# Side-chain swaps in a nanobody against a Streptomyces TetR-like protein

The target was a TetR-like C-terminal domain-containing protein from Streptomyces.

Target sequence: MFGNKAGLLSSLYEEAVRLFVARLAAIHPTDNPANDVIRLGLAYRDYAVANPYLYAVLFSDRTVRCRSESDRPREVVEAYRPLVDAVRRGQRAGQFSSASAPEVIALSVWGTAHGLVSLVLSGNEPSELAVADCYERTLRALVAGWREEGRVPAFVDVT

Starting nanobody, numbered sequentially rather than by an antibody scheme: QVQLVESGGGLVQAGGSLRLSCAASGSIGRIDLMGWYRQAPGKQRDFLAVIDSDGATYYADSVKGRFTISRDNAKNTAYLQMNSLKVEDTAVYYCAAIEEGDYDQDYWGQGTQVTVSS

Backbone model:
Amino acid sequence: MFGNKAGLLSSLYEEAVRLFVARLAAIHPTDNPANDVIRLGLAYRDYAVANPYLYAVLFSDRTVRCRSESDRPREVVEAYRPLVDAVRRGQRAGQFSSASAPEVIALSVWGTAHGLVSLVLSGNEPSELAVADCYERTLRALVAGWREEGRVPAFVDVT
Amino acid sequence: QVQLVESGGGLVQAGGSLRLSCAASGSIGRIDLMGWYRQAPGKQRDFLAVIDSDGATYYADSVKGRFTISRDNAKNTAYLQMNSLKVEDTAVYYCAAIEEGDYDQDYWGQGTQVTVSS
Repeated sequence: MFGNKAGLLSSLYEEAVRLFVARLAAIHPTDNPANDVIRLGLAYRDYAVANPYLYAVLFSDRTVRCRSESDRPREVVEAYRPLVDAVRRGQRAGQFSSASAPEVIALSVWGTAHGLVSLVLSGNEPSELAVADCYERTLRALVAGWREEGRVPAFVDVT
Repeated sequence: QVQLVESGGGLVQAGGSLRLSCAASGSIGRIDLMGWYRQAPGKQRDFLAVIDSDGATYYADSVKGRFTISRDNAKNTAYLQMNSLKVEDTAVYYCAAIEEGDYDQDYWGQGTQVTVSS
């Protein structure tokens, strides 16, 4: 039996991407873009906790070729666009500083979410709090920080 | 070359159980992924389940809760325990495997028939 170009690993990668994109796309914009960013971050955690194997597949060295192949049907970056859009809406609403591109703010949110989730799923977190309490609190602190961007502390001599 | 031989297929009444085996041989390296697909007549091949060398698993929604994949690394063998079988589960069941480090090459068995009668 032959005729599928999606082998076992690429089938798993394609499914992981499909569910990931669908999960984040289900978070519809509201009149509170800053909260929409938090909701996207929570959906990201919910996806990873509910689908730890698929989450690992998205970022595994095993799937590097799947991520770089030109015939992949979807890319993880499609899931990133709702986050960028929410940040941009938040900048227009005065909820985030406009001093940085919305992509920079969105990347900081994604990187933080990915790092915390990866620590939990790999069993390397220092405590059991990251999934429930630390995660959302960290995202909210990050969002608050980007609202205050533009205040640069005076440099002090540290020698 | 990795060769996969499925066994354990057959005829079973609806509501019954069946256990499939897939033995891999000829691997130079370790077998990383082992999985199961099925194909009913006139339909496309459906993914069912996968297990990696560390025992992590993923299941298609259509079989989650009824099917369990497991493996014995010492024997290079994967198993598919199928419970609560339905007539709709009638298909040829295929094993697939990937060697560690050679993720471009899938190996496939010839398939084993499972027939569920009402």

Every structure and every verdict on binding here came from prediction, not from measurement.

## Thr57→Leu

The first mutant replaced Thr57, a residue in the binder's CDR2 that only grazed the target's Tyr53, with leucine. The swap was predicted to be neutral, and the starting design remained the running best. Leu57 made the same marginal contact, so its larger hydrophobic side chain apparently found little extra surface to cover.

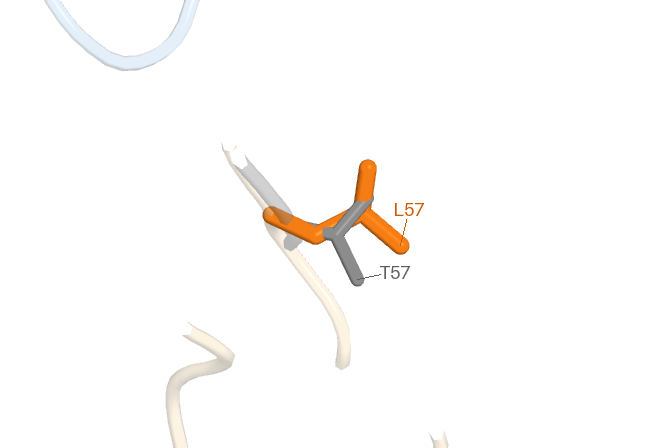
Thr57→Leu, with the old side chain in gray and the new one in orange; target residues, blue in the close-ups, are too distant to appear here. Each close-up shows one of several predicted models, with close polar atoms joined by dashes; some don't hold up in repeat predictions, and the text doesn't count them.

## Gly35→Ser

Gly35, in the binder's CDR1, lay just within reach of the target's Leu8. With serine there, the modelled interaction got weaker, and the swap was dropped. The mutant could not be placed on the target with confidence, so its contacts offered no explanation. Glycine has no side chain, and one possibility is that even a small addition crowded the space beside Leu8.

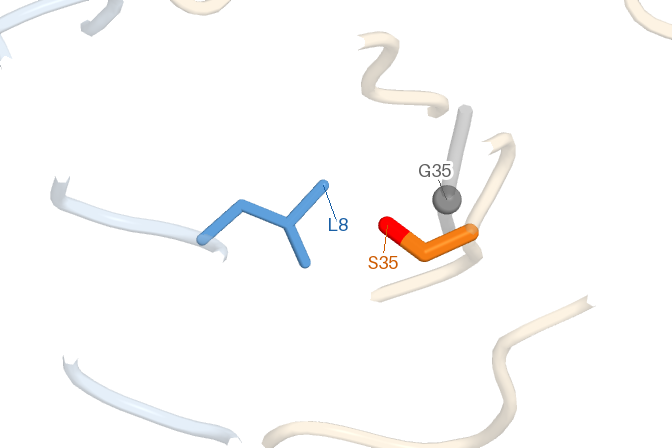
Gly35→Ser beside the target's Leu8.

## Asp106→Ile

Asp106, in the binder's CDR3, rested against the target's Gly7 and hydrogen-bonded to the backbone of the adjacent Leu8. The isoleucine mutant was predicted to bind far worse, and aspartate stayed. No reliable pose emerged. An isoleucine side chain cannot form hydrogen bonds, so the swap probably removed an anchor to the target's main chain.

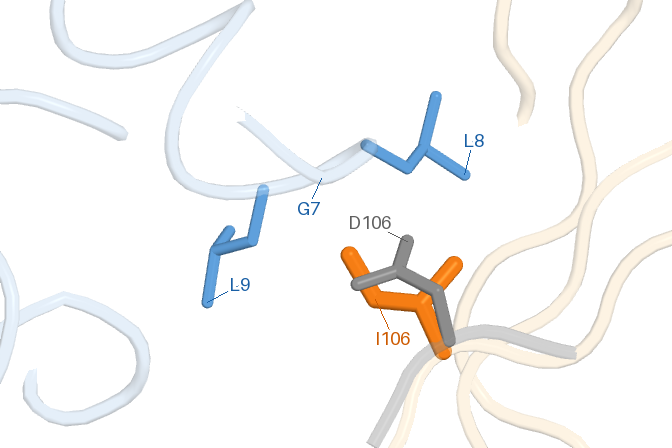
Asp106→Ile, laid onto the earlier design's pose, with the target's Gly7, Leu8 and Leu9.

## Gly35→Pro

This mutant put proline in place of the binder's Gly35, on the fringe of the target's Leu8. The predicted effect was strongly deleterious, and the running best did not change. The binding geometry was too uncertain to interpret. Proline adds bulk, restricts the backbone and removes an amide hydrogen, any of which might have disturbed this part of the nanobody.

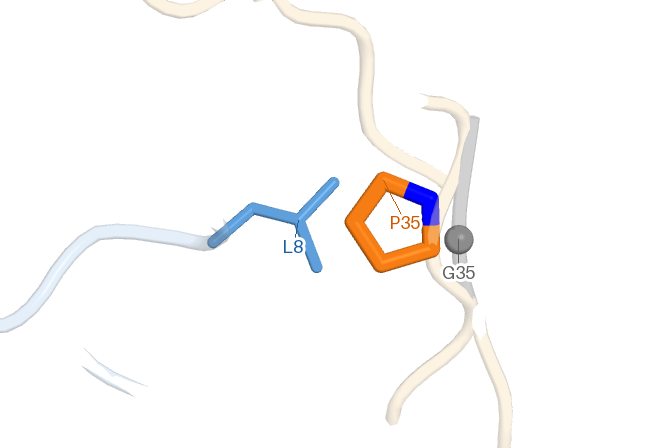
Gly35→Pro, superimposed on the earlier design's pose, with the target's Leu8.

## Asp32→Glu

The binder's Asp32, in CDR1, formed a salt bridge with the target's Arg62. Lengthening it to glutamate left the modelled interaction about as strong as before, and the swap was not kept. Glu32 formed the same salt bridge. Arginine is long and flexible, and this one sat in a loop, which may have let the pair absorb an extra methylene group.

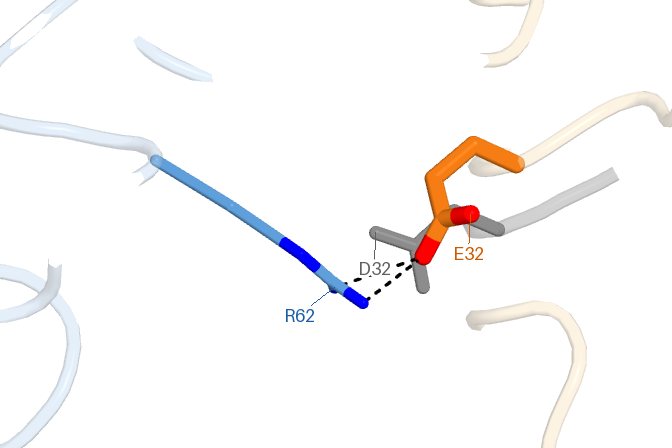
Asp32→Glu with the target's Arg62.

## Tyr103→Asp

Tyr103, in the binder's CDR3, lay against the target's Leu9 and Arg62 and was exchanged for aspartate. The modelled interaction got stronger, and this mutant became the running best.

Asp103 kept the contact with Leu9 and formed a salt bridge with Arg62. Elsewhere, the binder's Tyr37 gained a hydrogen bond to the backbone of the target's Leu8. The binder's Ala96 also came to rest on that leucine, while its Phe47 lost contact with it. The likeliest reason for the gain was that a carboxylate complemented the positive arginine better than an aromatic ring had, though the adjustments around Leu8 may have contributed.

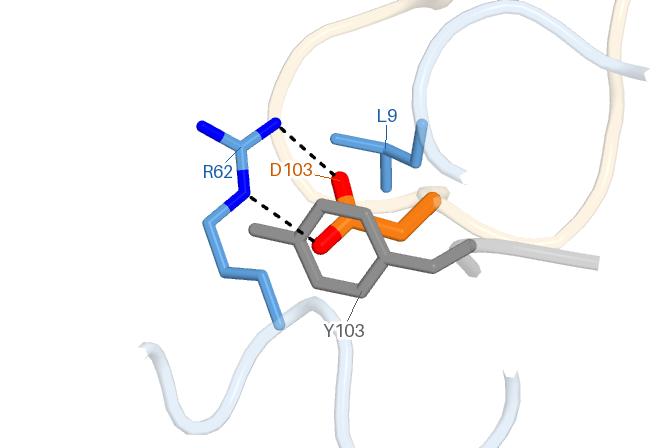
Tyr103→Asp with the target's Leu9 and Arg62.

## Asp103→Glu

The binder's new Asp103, which touched the target's Leu9 and paired with its Arg62, was next changed to glutamate. This mutant was predicted to bind worse, so Asp103 was carried forward.

Glu103 kept both interactions and also leaned against Arg62. However, the binder's Leu33 lost its contacts with the target's Leu8 and Leu9, and the binder's Tyr37 lost its hydrogen bond to the Leu8 backbone. Charge alone was evidently not enough: fitting in the longer side chain seems to have shifted the binder on the neighbouring leucines.

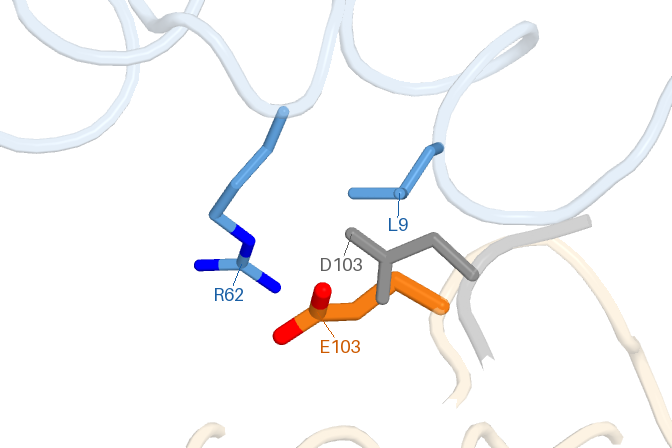
Asp103→Glu with the target's Leu9 and Arg62.

## Gly35→Leu and Asp52→Thr

Two binder residues changed together, Gly35 to leucine and Asp52, in CDR2, to threonine. In the running best they only skimmed the target's Leu8 and Tyr53, respectively. The modelled interaction got much weaker, and neither swap was kept. There was no trustworthy pose to inspect. Crowding at position 35 would fit the serine and proline results, but the effect of Thr52 could not be separated out.

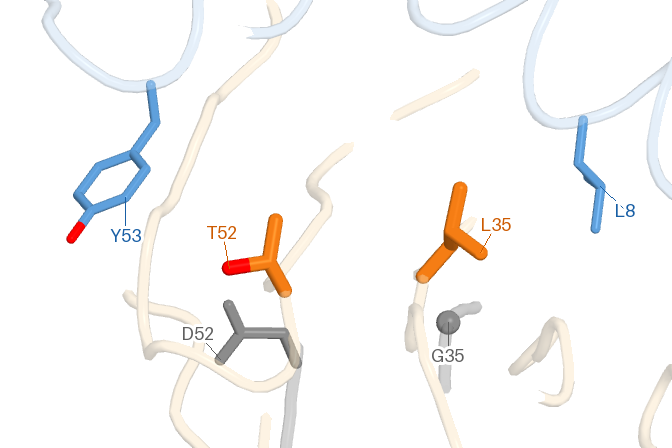
Gly35→Leu and Asp52→Thr with the target's Leu8 and Tyr53.

## Thr57→Leu in the Asp103 background

Leucine was tried again at binder position 57, this time in the design carrying Asp103, where Thr57 had no consistent contact with the target. The swap was predicted to be beneficial and joined Asp103 in the running best.

Leu57 only brushed the target's Tyr53, too little to explain the gain. The same swap had been neutral in the starting design, which suggests that a result at the edge of an interface can depend on the rest of the sequence.

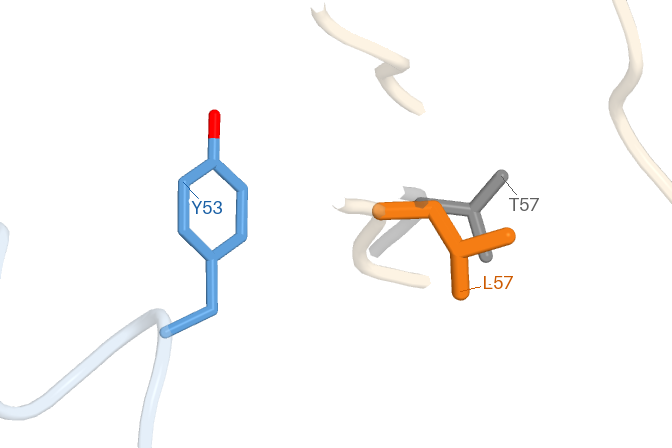
Thr57→Leu with the target's Tyr53.

## Ala96→Pro

Ala96, at the base of the binder's CDR3, sat against the target's Leu8. Proline in its place was predicted to be strongly deleterious, and alanine was retained.

Pro96 hardly reached Leu8, and contacts shifted across the interface. The binder's Val50 and Tyr58 picked up the target's Tyr53, and the binder's Asp106 settled against Leu8. Meanwhile, the binder's Phe47 came away from the target's Ser11 and Glu15, and Tyr58 left the target's Leu12. Proline may have distorted the start of CDR3 and changed how the binder sat along the target's helix.

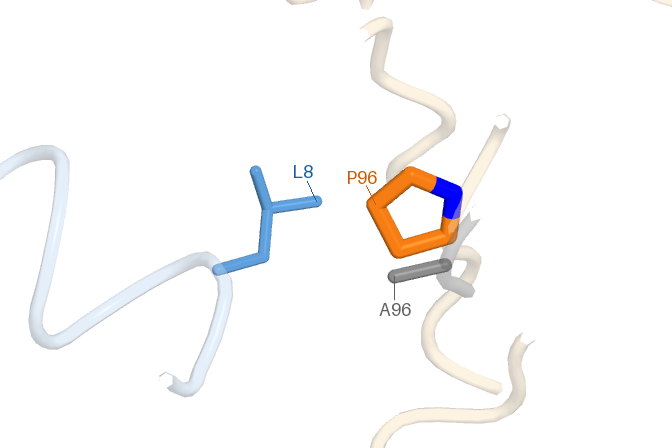
Ala96→Pro with the target's Leu8.

## Asp32→Lys

This swap reversed the charge of the binder's Asp32, a salt-bridge partner of the target's Arg62. The mutant was predicted to bind far worse and was set aside.

Lys32 made no lasting contact with the target, and the salt bridge between the binder's Asp104 and the target's Arg65 disappeared as well. A positive side chain was probably repelled by this arginine-bearing patch. Together with the neutral glutamate swap, the result suggested that charge mattered more than exact length at position 32.

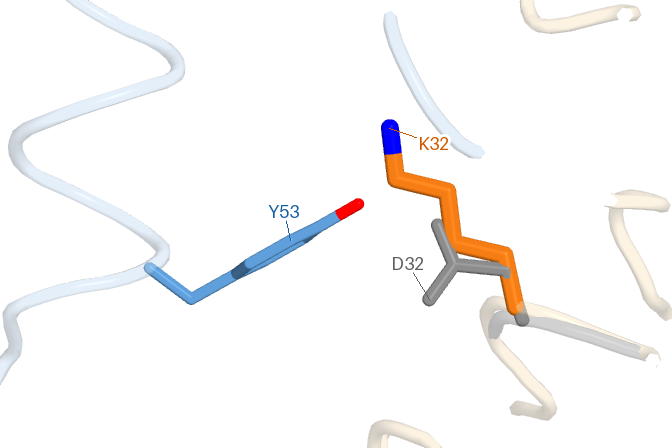
Asp32→Lys, with the old binder laid onto the new pose and the target's Tyr53 drawn.

## Ala56→Arg and Gln105→Val

In this mutant the binder's Ala56, which contacted the target's Tyr53 from CDR2, became arginine. Its Gln105, a CDR3 residue with no stable target contact, became valine. The pair was predicted to bind better, and both swaps entered the running best alongside Leu57 and Asp103.

Arg56 still lay against Tyr53, and Val105 was no more engaged with the target than glutamine had been. The longer arginine might have covered more of the aromatic ring, or valine might have steadied the shape of CDR3. Because the swaps came together, neither could be given the credit.

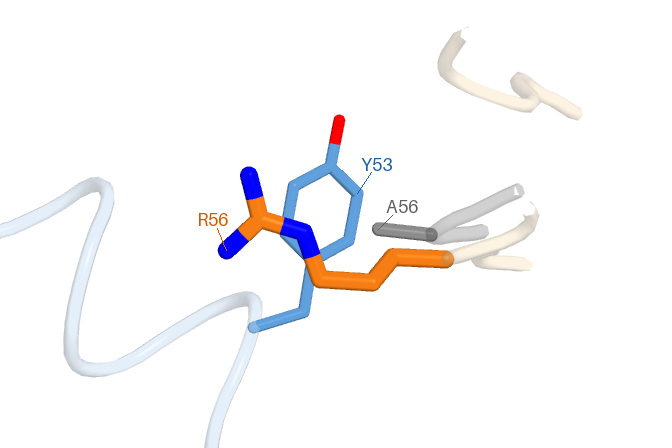
Ala56→Arg with the target's Tyr53.

## Asp106→Glu

The binder's Asp106, still touching the target's Gly7 and hydrogen-bonded to the backbone of its Leu8, was extended to glutamate. The modelled interaction weakened, leaving the running best as it was.

Glu106 kept both interactions and added packing against Leu8, so the contacts did not explain the loss. The longer side chain may have had to adopt a less favourable conformation to reach the same backbone. Taken with the isoleucine result, this pointed to a preference for a short hydrogen-bond acceptor.

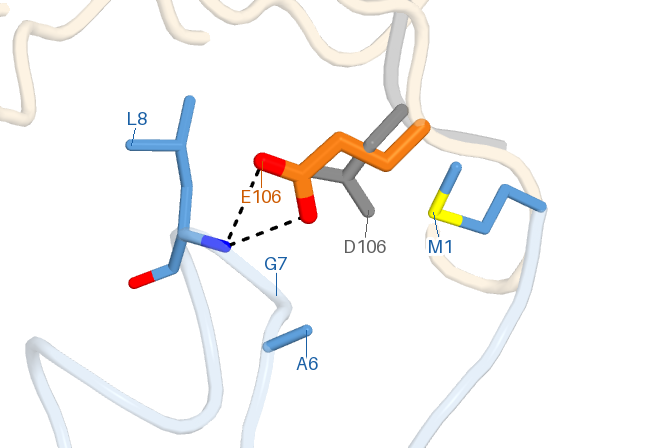
Asp106→Glu with the target's Met1, Ala6, Gly7 and Leu8.

## Gly35→Tyr and Tyr58→Phe

Tyrosine replaced the binder's Gly35, at the edge of the target's Leu8, while phenylalanine replaced its Tyr58. That CDR2 tyrosine had lain across the target's Leu12, Glu15, Leu19 and Leu54 and hydrogen-bonded to Glu15. Predicted binding was far worse, and both swaps were discarded.

No dependable structure of the complex resulted. Phenylalanine lacks the hydroxyl for a side-chain hydrogen bond to Glu15, but a bulky ring at position 35 could have been enough to cause the drop, given that even serine was unfavourable there. The value of the Tyr58 hydroxyl therefore stayed unresolved.

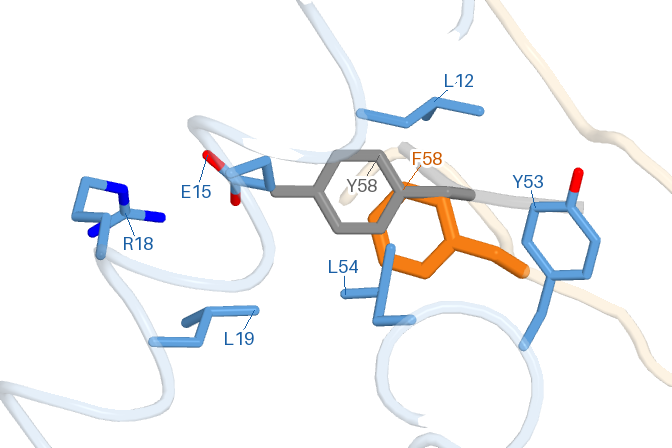
Tyr58→Phe with the target's Leu12, Glu15, Arg18, Leu19, Tyr53 and Leu54.

## Arg56→Gln

The binder's Arg56, resting on the target's Tyr53, was changed to glutamine. The prediction was essentially unchanged, and the running best kept arginine.

Gln56 also rested on Tyr53, and the binder's Trp108 gained a contact with the target's Phe2. A positive charge thus seemed unnecessary at position 56. The mutant did not reveal whether the earlier gain had come from a longer side chain here or from Val105.

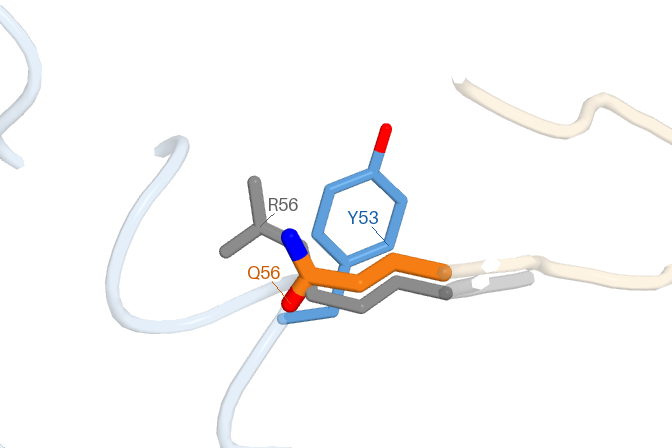
Arg56→Gln with the target's Tyr53.

## Val50→Trp

Val50, in the binder's CDR2, nestled against the target's Leu8 and Leu12. With tryptophan there, the modelled interaction became much weaker, and valine stayed. The mutant's position on the target was uncertain. Although tryptophan is hydrophobic, its large ring system probably did not fit where valine already met both leucines.

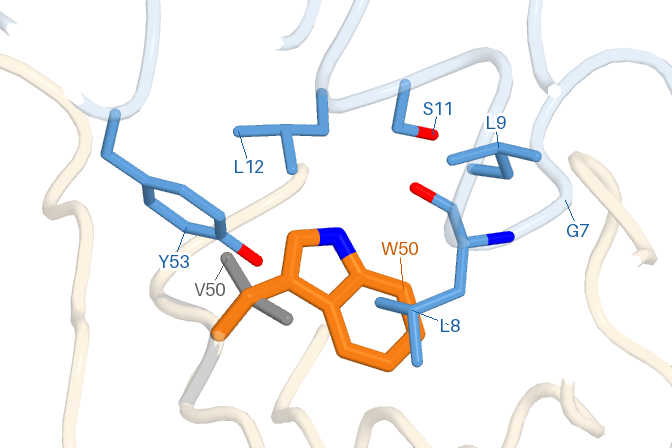
Val50→Trp, laid onto the earlier design's pose, with the target's Gly7, Leu8, Leu9, Ser11, Leu12 and Tyr53.

## The final design and what the target wants

The best design overall carried Ala56→Arg, Thr57→Leu, Tyr103→Asp and Gln105→Val. It was predicted to bind far better than the starting nanobody, and its interface was modelled with moderate confidence.

Final sequence: QVQLVESGGGLVQAGGSLRLSCAASGSIGRIDLMGWYRQAPGKQRDFLAVIDSDGRLYYADSVKGRFTISRDNAKNTAYLQMNSLKVEDTAVYYCAAIEEGDDDVDYWGQGTQVTVSS

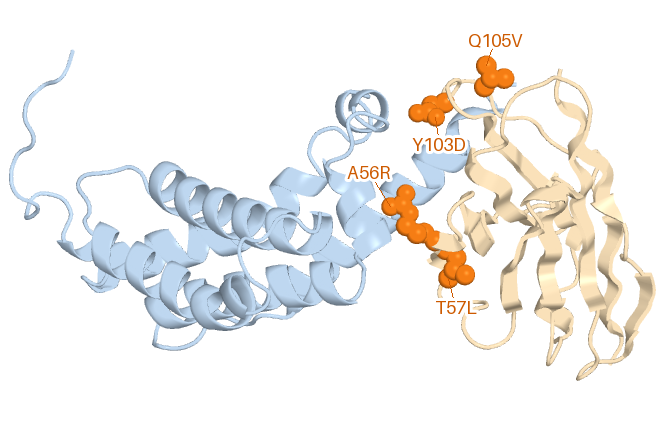
The whole final complex, with the target in pale blue, the binder in pale orange and the side chains that differ from the start as orange spheres.

The predictions favoured a close hydrophobic fit over the target's helical Leu8, Leu9 and Leu12, supplied by the binder's Leu33, Tyr37, Phe47, Val50, Tyr58, Ala96 and Ile98. Hydrogen bonds framed this patch: the binder's Tyr37 and Asp106 reached the target's Leu8 backbone, Tyr37 also reached its Ser11 and Gly7 backbone, and Tyr58 reached its Glu15.

They also favoured acidic side chains facing the target's arginines. The binder's Asp32 and Asp103 paired with Arg62, Asp104 with Arg65, and Asp61 with Arg18, although positions 61 and 104 were never varied. Either acid served at binder position 32, whereas the shorter aspartate was preferred at 103, as it was at 106. Position 56, beside the target's Tyr53, accepted arginine or glutamine.

The binder changes to avoid, on these predictions, were a positive charge at 32, a bulky ring at 50, proline at 96 and a hydrophobic residue at 106. Position 35 was best left as glycine, since every mutant that altered it was predicted to bind worse.